How does a binder grip a surface crowded with positive charge? The target, an AcrR family transcriptional regulator from Bacillaceae, presents a largely helical site where flexible lysines and arginines surround a small nonpolar patch. The charged groups are costly to withdraw from water, while the patch offers little area to bury.

Target sequence: MNKAKETRKRILNAASELFSTRGYNSVTMREIAKKANCSHSTIYLYYQDKNQLLEKLAIPPLLVLSKRIDRIVNREKLDSLSKLKSAARDIVNFSIKNRSLYLMYMTINSEKVDKEYYSFEINSIRSSLFKKLQTIIALHCCYLSEHEVLKYGRMIFFQIHGTIMTYINSEEDSSSIRLRIIPILDEALEILLQGIRGKSSY

Starting binder, an 80-residue minibinder: GSKKSEYYRFELVAVAYYDKDDDEEKIILELSKYDKKTDDGEVLGIVLFSDPKNLEKEAKKLLKKFGVDEDDDIEFDLDV

This is the structural model for those sequences.
Amino acid sequence: MNKAKETRKRILNAASELFSTRGYNSVTMREIAKKANCSHSTIYLYYQDKNQLLEKLAIPPLLVLSKRIDRIVNREKLDSLSKLKSAARDIVNFSIKNRSLYLMYMTINSEKVDKEYYSFEINSIRSSLFKKLQTIIALHCCYLSEHEVLKYGRMIFFQIHGTIMTYINSEEDSSSIRLRIIPILDEALEILLQGIRGKSSY
Amino acid sequence: GSKKSEYYRFELVAVAYYDKDDDEEKIILELSKYDKKTDDGEVLGIVLFSDPKNLEKEAKKLLKKFGVDEDDDIEFDLDV
Repeated sequence: MNKAKETRKRILNAASELFSTRGYNSVTMREIAKKANCSHSTIYLYYQDKNQLLEKLAIPPLLVLSKRIDRIVNREKLDSLSKLKSAARDIVNFSIKNRSLYLMYMTINSEKVDKEYYSFEINSIRSSLFKKLQTIIALHCCYLSEHEVLKYGRMIFFQIHGTIMTYINSEEDSSSIRLRIIPILDEALEILLQGIRGKSSY
Repeated sequence: GSKKSEYYRFELVAVAYYDKDDDEEKIILELSKYDKKTDDGEVLGIVLFSDPKNLEKEAKKLLKKFGVDEDDDIEFDLDV
């Protein structure tokens, strides 16, 4: 194992522990370096700032989220509304537990999210998640054009995004927030899918 | 079934990815616990390792760490 790989591992482990116990905003690069047993100058050889560390820590759980949603999309015995509700719940659960990450990478308008502001890996995962929502909509209404699937995908995303952003700064714990908002989100998604089918049947 | 399986389900999920910094393929293994009534989820643990031959070993180790056993309602997605 080379020295650089070992040092990156120590820095990431230190950041993960500090972010989880003290919150992202209250942790400094100096504190991370100290816990990782490296100098303040050394940590900057590997990571430019806390944002880059957060991005690197977020990739593994985002990839697992992506796989969970793929399993939902591919379940043959689950109808399209149930697929959408389950996928939306997983996205909300992840986002409320990872608020700093959500704010950093999901608050940009859809047109700007294809820019290289974030790493290629994060952008790829984000694009993939949006495509999965589109797939569920296409399953719900098989006669929709590609333009309509994209438009309705955006409508579903706006609903999920608005739900998350309404509570992103709430002082309530994540479980309390989810208990209150999940039933409302479920109903909103149901109404939207019913409307999509009814409107598009013409 | 166990008393926990009436109220909780668990998911153990593995994903392979390429780590550009370390120039190697890694496997992510994540154990999550879900409340069956509310569908509220909690990540209990996540482990990264490089050798896919260690998947079963790492899975057993992670389950043991969090007290999850054969009587629990566990869904496995370990295809990497």

The binder lays four strands across the site. Its nonpolar side chains cover the target's Pro60, Pro61, Leu63 and Val64, and its acidic ones reach for the surrounding charges. Each variant is built on the current lead and compared with it. All structures and changes in binding here are computed predictions, not measurements.

## Variant 1: V13I + F76Y

As a result of V13I + F76Y, predicted affinity is gained. On the first strand, Val13 touches the target's Val64 and Lys67, and the larger isoleucine also reaches Arg68 and Arg71. Binder Asp19 gains a salt bridge to target Lys56. Neither aromatic residue at position 76 keeps a target contact, so Ile13 is the likelier contributor, though it is not isolated. This variant becomes the current lead.

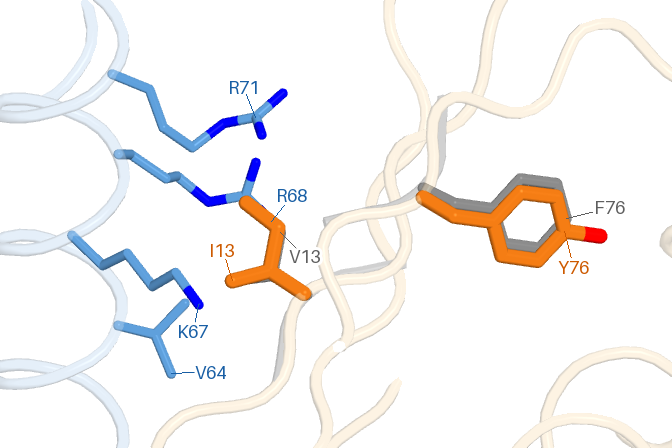
V13I + F76Y (old side chains gray, new orange) with target Val64, Lys67, Arg68 and Arg71 (blue). Only one of the repeated predictions is pictured each time, with dashes for its possible hydrogen bonds; the discussion ignores those that don't recur across predictions.

## Variant 2: I46V + E75K

For I46V + E75K, the computed verdict is a loss. Shortening Ile46 on the third strand breaks contact with target Pro61. On the fourth, lysine gives up Glu75's salt bridges to target Arg71 and Arg75 and brings like charges together, a plausible cost. The lead stays.

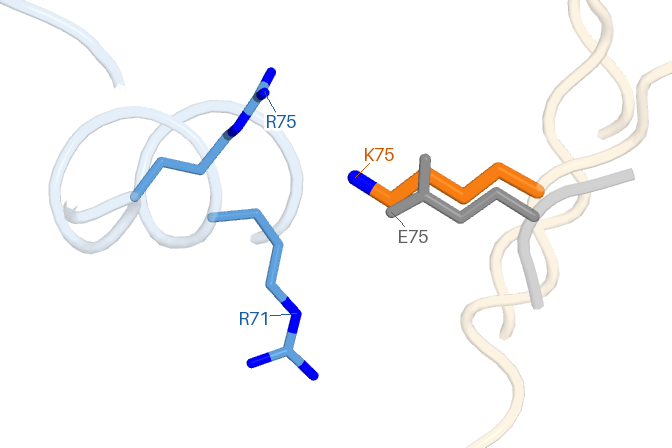
E75K with target Arg71 and Arg75.

## Variant 3: E11R + E30P

The E11R + E30P variant is predicted to bind far worse. In the lead, both glutamates pair with target Arg68, and Glu30 also touches Val64. The variant cannot be placed reliably, so its contacts are unknown. Charge reversal could repel the target, and proline, lacking a backbone NH, could disrupt the second strand.

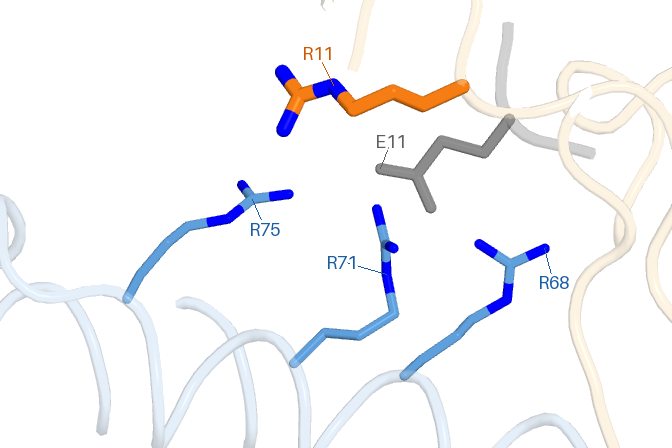
E11R laid onto the earlier design's pose, with target Arg68, Arg71 and Arg75.

## Variant 4: D22E + L48V

With D22E + L48V in the binder, predicted binding worsens. Loop residue Asp22 touches target Lys5 and pairs with Arg8, whereas glutamate only grazes them. Its neighbor Asp21 also loses hold of Arg8. Val48, like leucine, still meets target Pro60. A disturbed loop may be responsible, even though its charge is unchanged.

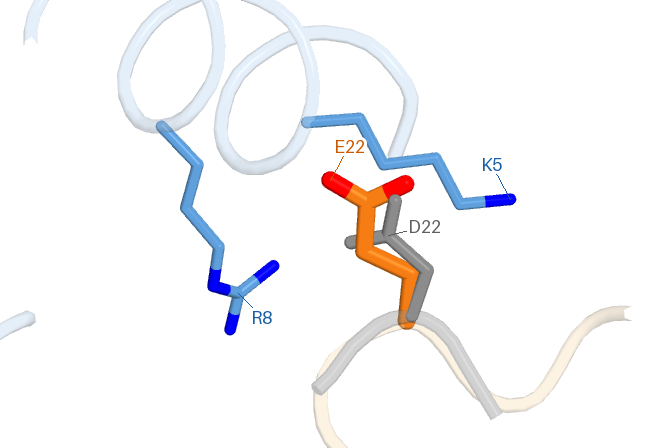
D22E with target Lys5 and Arg8.

## Variant 5: I46Q + E75Q

As a result of I46Q + E75Q, predicted affinity is neither gained nor lost. Gln46 only brushes target Pro61, and Gln75 trades the salt bridges for a hydrogen bond to target Arg71. Binder Tyr17 picks up target Pro60 as Leu48 leaves it. A neutral polar partner seems tolerable at position 75, but the lead stays.

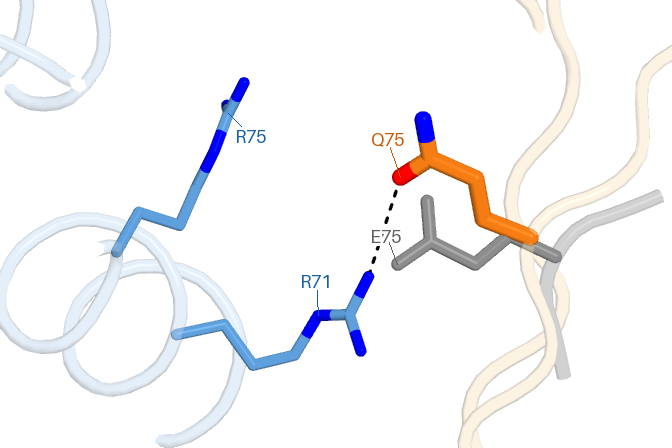
E75Q with target Arg71 and Arg75.

## Variant 6: D22Y + E24D

For D22Y + E24D, the computed verdict is neutral. Tyr22 gives up the salt bridge to target Arg8 but lies against Arg8, Tyr47 and Lys56 and hydrogen-bonds to the target's Tyr46 backbone. Asp24 preserves Glu24's pairing with target Lys5. The ring's new contacts may offset the lost charge and Asp21's release of Arg8. Neither swap is kept.

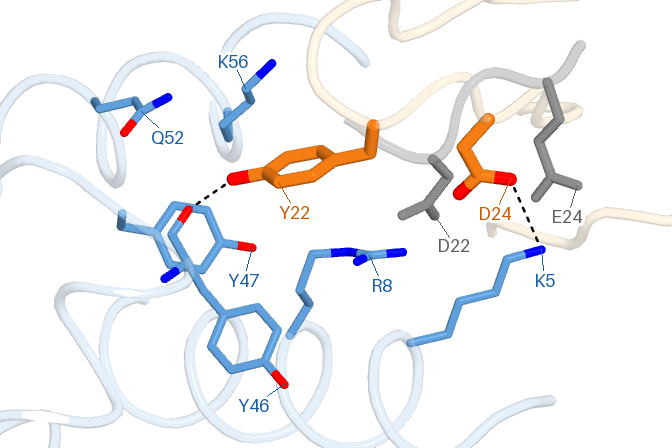
D22Y + E24D with target Lys5, Arg8, Tyr46, Tyr47, Gln52 and Lys56.

## Variant 7: I13V + S32D

The I13V + S32D variant is expected to bind worse. Back as valine, position 13 no longer reaches target Arg68 or Arg71. On the second strand, Asp32 replaces serine's hydrogen bond to Arg68 with a salt bridge. That added pairing does not rescue the variant, which is consistent with isoleucine's extra reach being useful.

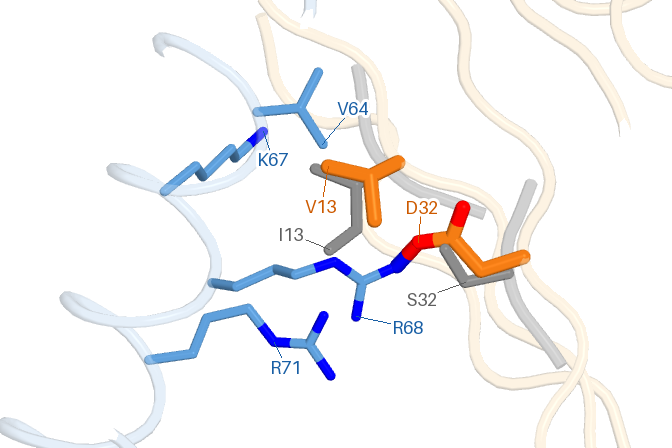
I13V + S32D with target Val64, Lys67, Arg68 and Arg71.

## Variant 8: D22V + D77E

With D22V + D77E in the binder, predicted binding worsens sharply. In the lead, Asp22 pairs with target Arg8, and Asp77 on the fourth strand pairs with Lys67 and Arg71. No dependable placement emerges for the variant. A branched valine might strain the loop, or a longer acid might fit poorly, and we cannot separate the two.

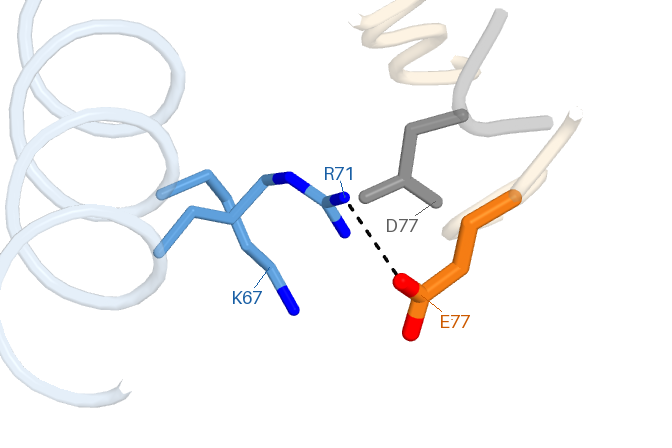
D77E with target Lys67 and Arg71.

## Variant 9: V15M + I28L

As a result of V15M + I28L, predicted affinity is lost. Met15 keeps valine's contacts with target Val64 and Lys67 and adds Leu63. Leu28 retains target Pro60 and Leu63 but releases Val64, and binder Asp79 loses its backbone hydrogen bond to Lys67. Both swaps remove beta-branching, a fork next to the backbone that favors strands, so shape may matter here.

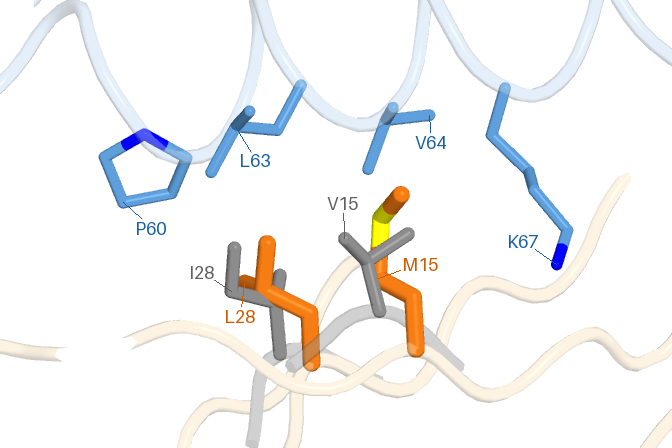
V15M + I28L with target Pro60, Leu63, Val64 and Lys67.

## Variant 10: I28V + L48I

For I28V + L48I, the computed verdict is a gain. Val28 keeps target Pro60 and Val64 while letting go of Leu63, and Ile48 meets Pro60 as leucine does. Elsewhere, binder Tyr17 reaches Pro60 and Lys20 pairs with target Glu121, though Ile13 loses Arg71. The pair, both beta-branched, may let the sheet settle better. This variant becomes the current lead.

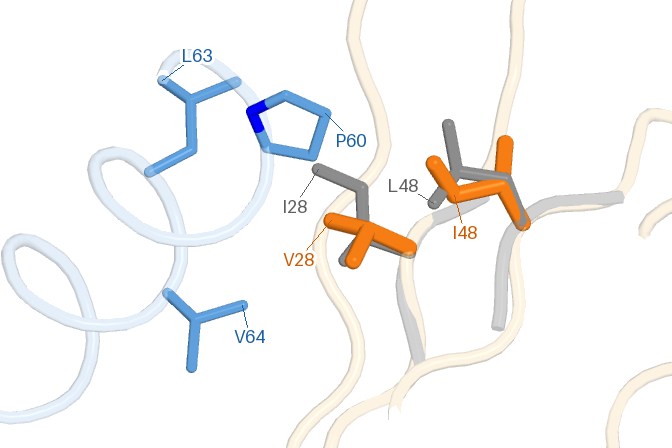
I28V + L48I with target Pro60, Leu63 and Val64.

## Variant 11: I13W + D79L

The I13W + D79L variant is predicted to bind worse. Trp13 keeps target Lys67 and Arg68 and reaches Arg71, but leaves Val64. Near the binder's end, Leu79 lacks Asp79's backbone hydrogen bond to Lys67, although Asp77 gains one. The large ring may fit the nonpolar patch less well than isoleucine.

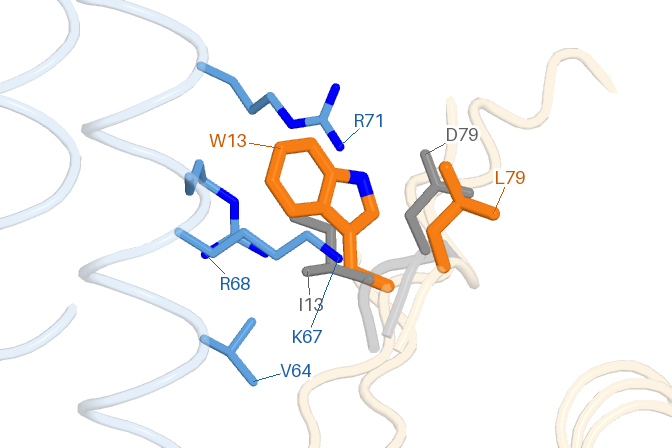
I13W + D79L with target Val64, Lys67, Arg68 and Arg71.

## Variant 12: E11W + D21R

With E11W + D21R in the binder, predicted binding worsens. Trp11 rests against target Arg68 and Arg71, giving up the salt bridge to Arg68. In the loop, Asp21 pairs with target Lys56 and hydrogen-bonds to Tyr117 and Tyr118. Arginine loses these links, keeps Arg8, and reaches the target's Tyr46 backbone and Tyr47. The new contacts apparently cannot replace the two acids.

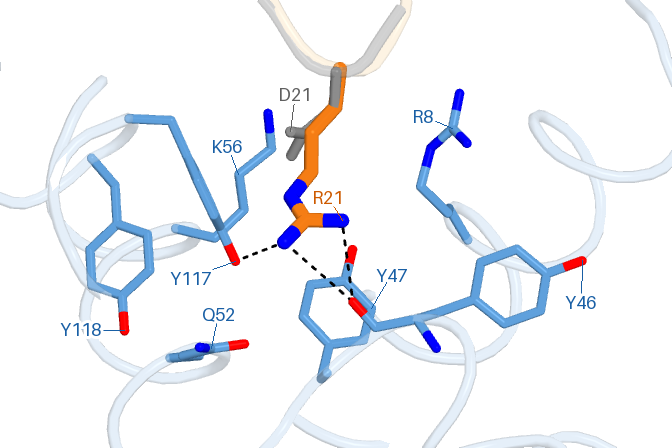
D21R with target Arg8, Tyr46, Tyr47, Gln52, Lys56, Tyr117 and Tyr118.

## Variant 13: E11W + E75L

As a result of E11W + E75L, predicted affinity is lost. Trp11 still touches target Arg68 and Leu75 touches Arg71, but both glutamates' salt bridges are gone, as is binder Tyr34's hydrogen bond to Arg68. Unlike glutamine, leucine offers arginine no hydrogen bond, which may contribute.

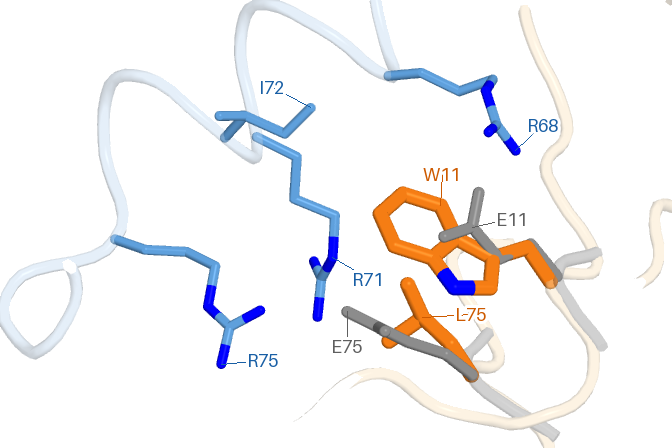
E11W + E75L with target Arg68, Arg71, Ile72 and Arg75.

## Variant 14: E30D + E75S

For E30D + E75S, the computed verdict is a large loss. Asp30 holds neither target Val64 nor Arg68, and Ser75 holds neither Arg71 nor Arg75. The binder shifts position, and its Glu11, Ile13 and Ala14 lose contacts too. These shorter side chains may be unable to span the gap.

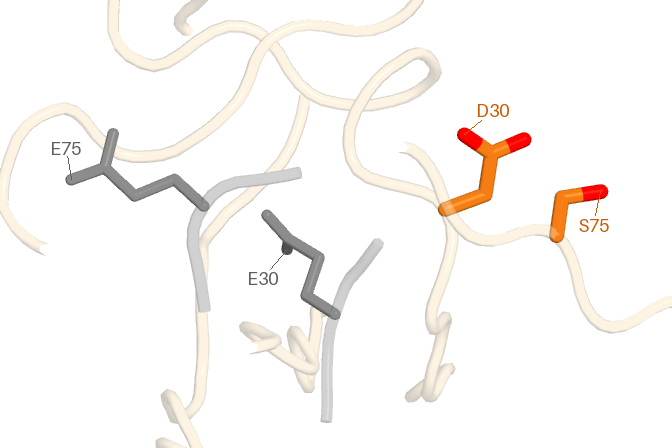
E30D + E75S, with the old binder laid onto the new pose and no target residue near enough to draw.

## Variant 15: E24Y + E42Q

The E24Y + E42Q variant is expected to bind worse. Tyr24 only skims target Lys5, where glutamate forms a salt bridge, and Gln42 drops a faint contact with target Lys97. Binder Asp39 also loses its pairing with target Arg89. Reduced negative charge is a plausible cause, and the lead stays.

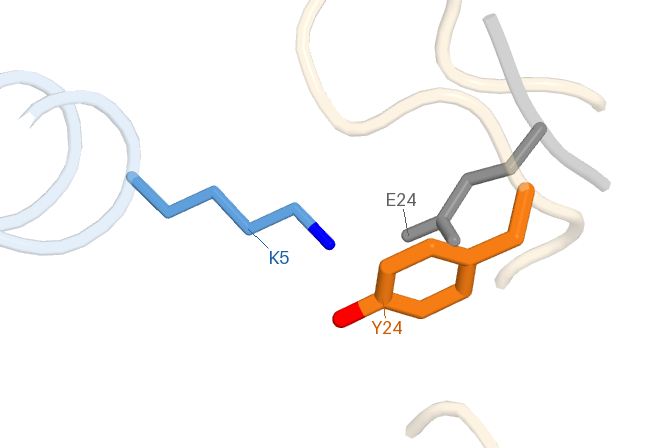
E24Y with target Lys5.

## What this target wants

The best design is variant 10, carrying V13I + I28V + L48I + F76Y. It is predicted to bind far better than the start, with a confidently modelled interface.

Final binder: GSKKSEYYRFELIAVAYYDKDDDEEKIVLELSKYDKKTDDGEVLGIVIFSDPKNLEKEAKKLLKKFGVDEDDDIEYDLDV

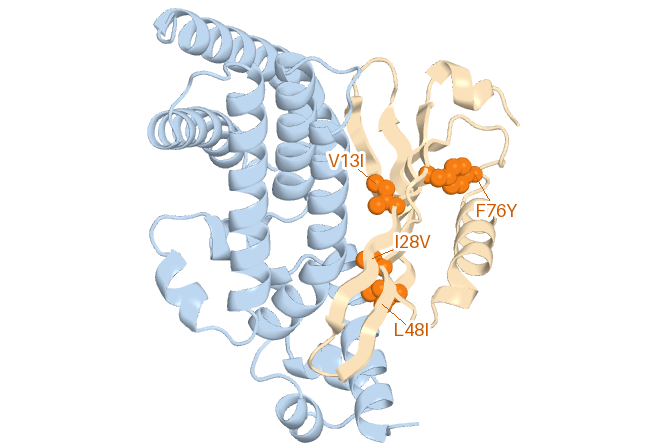
The final complex, with the target pale blue, the binder pale orange and the side chains changed from the start as orange spheres.

Over the target's nonpolar patch, the predictions favor compact, beta-branched side chains: isoleucine at binder positions 13, 46 and 48 and valine at 15 and 28, flanked by Tyr17. The backbones of binder Ala14 and Asp79 secure target Lys67.

Around the patch, they favor acids of suitable length. Binder Glu11 and Glu30 pair with target Arg68, Glu75 and Asp77 with Arg71 and its neighbors, and Asp19, Asp21, Asp22 and Glu24 with Lys56, Arg8 and Lys5. There is some latitude, since glutamines at 46 and 75 are tolerated together, as is Tyr22 with Asp24.

The predictions disfavor reversing these charges, placing tryptophan at 11 or 13, putting proline at 30, and shortening 30 and 75 together. Because the swaps come in pairs, each preference at a single position remains an inference.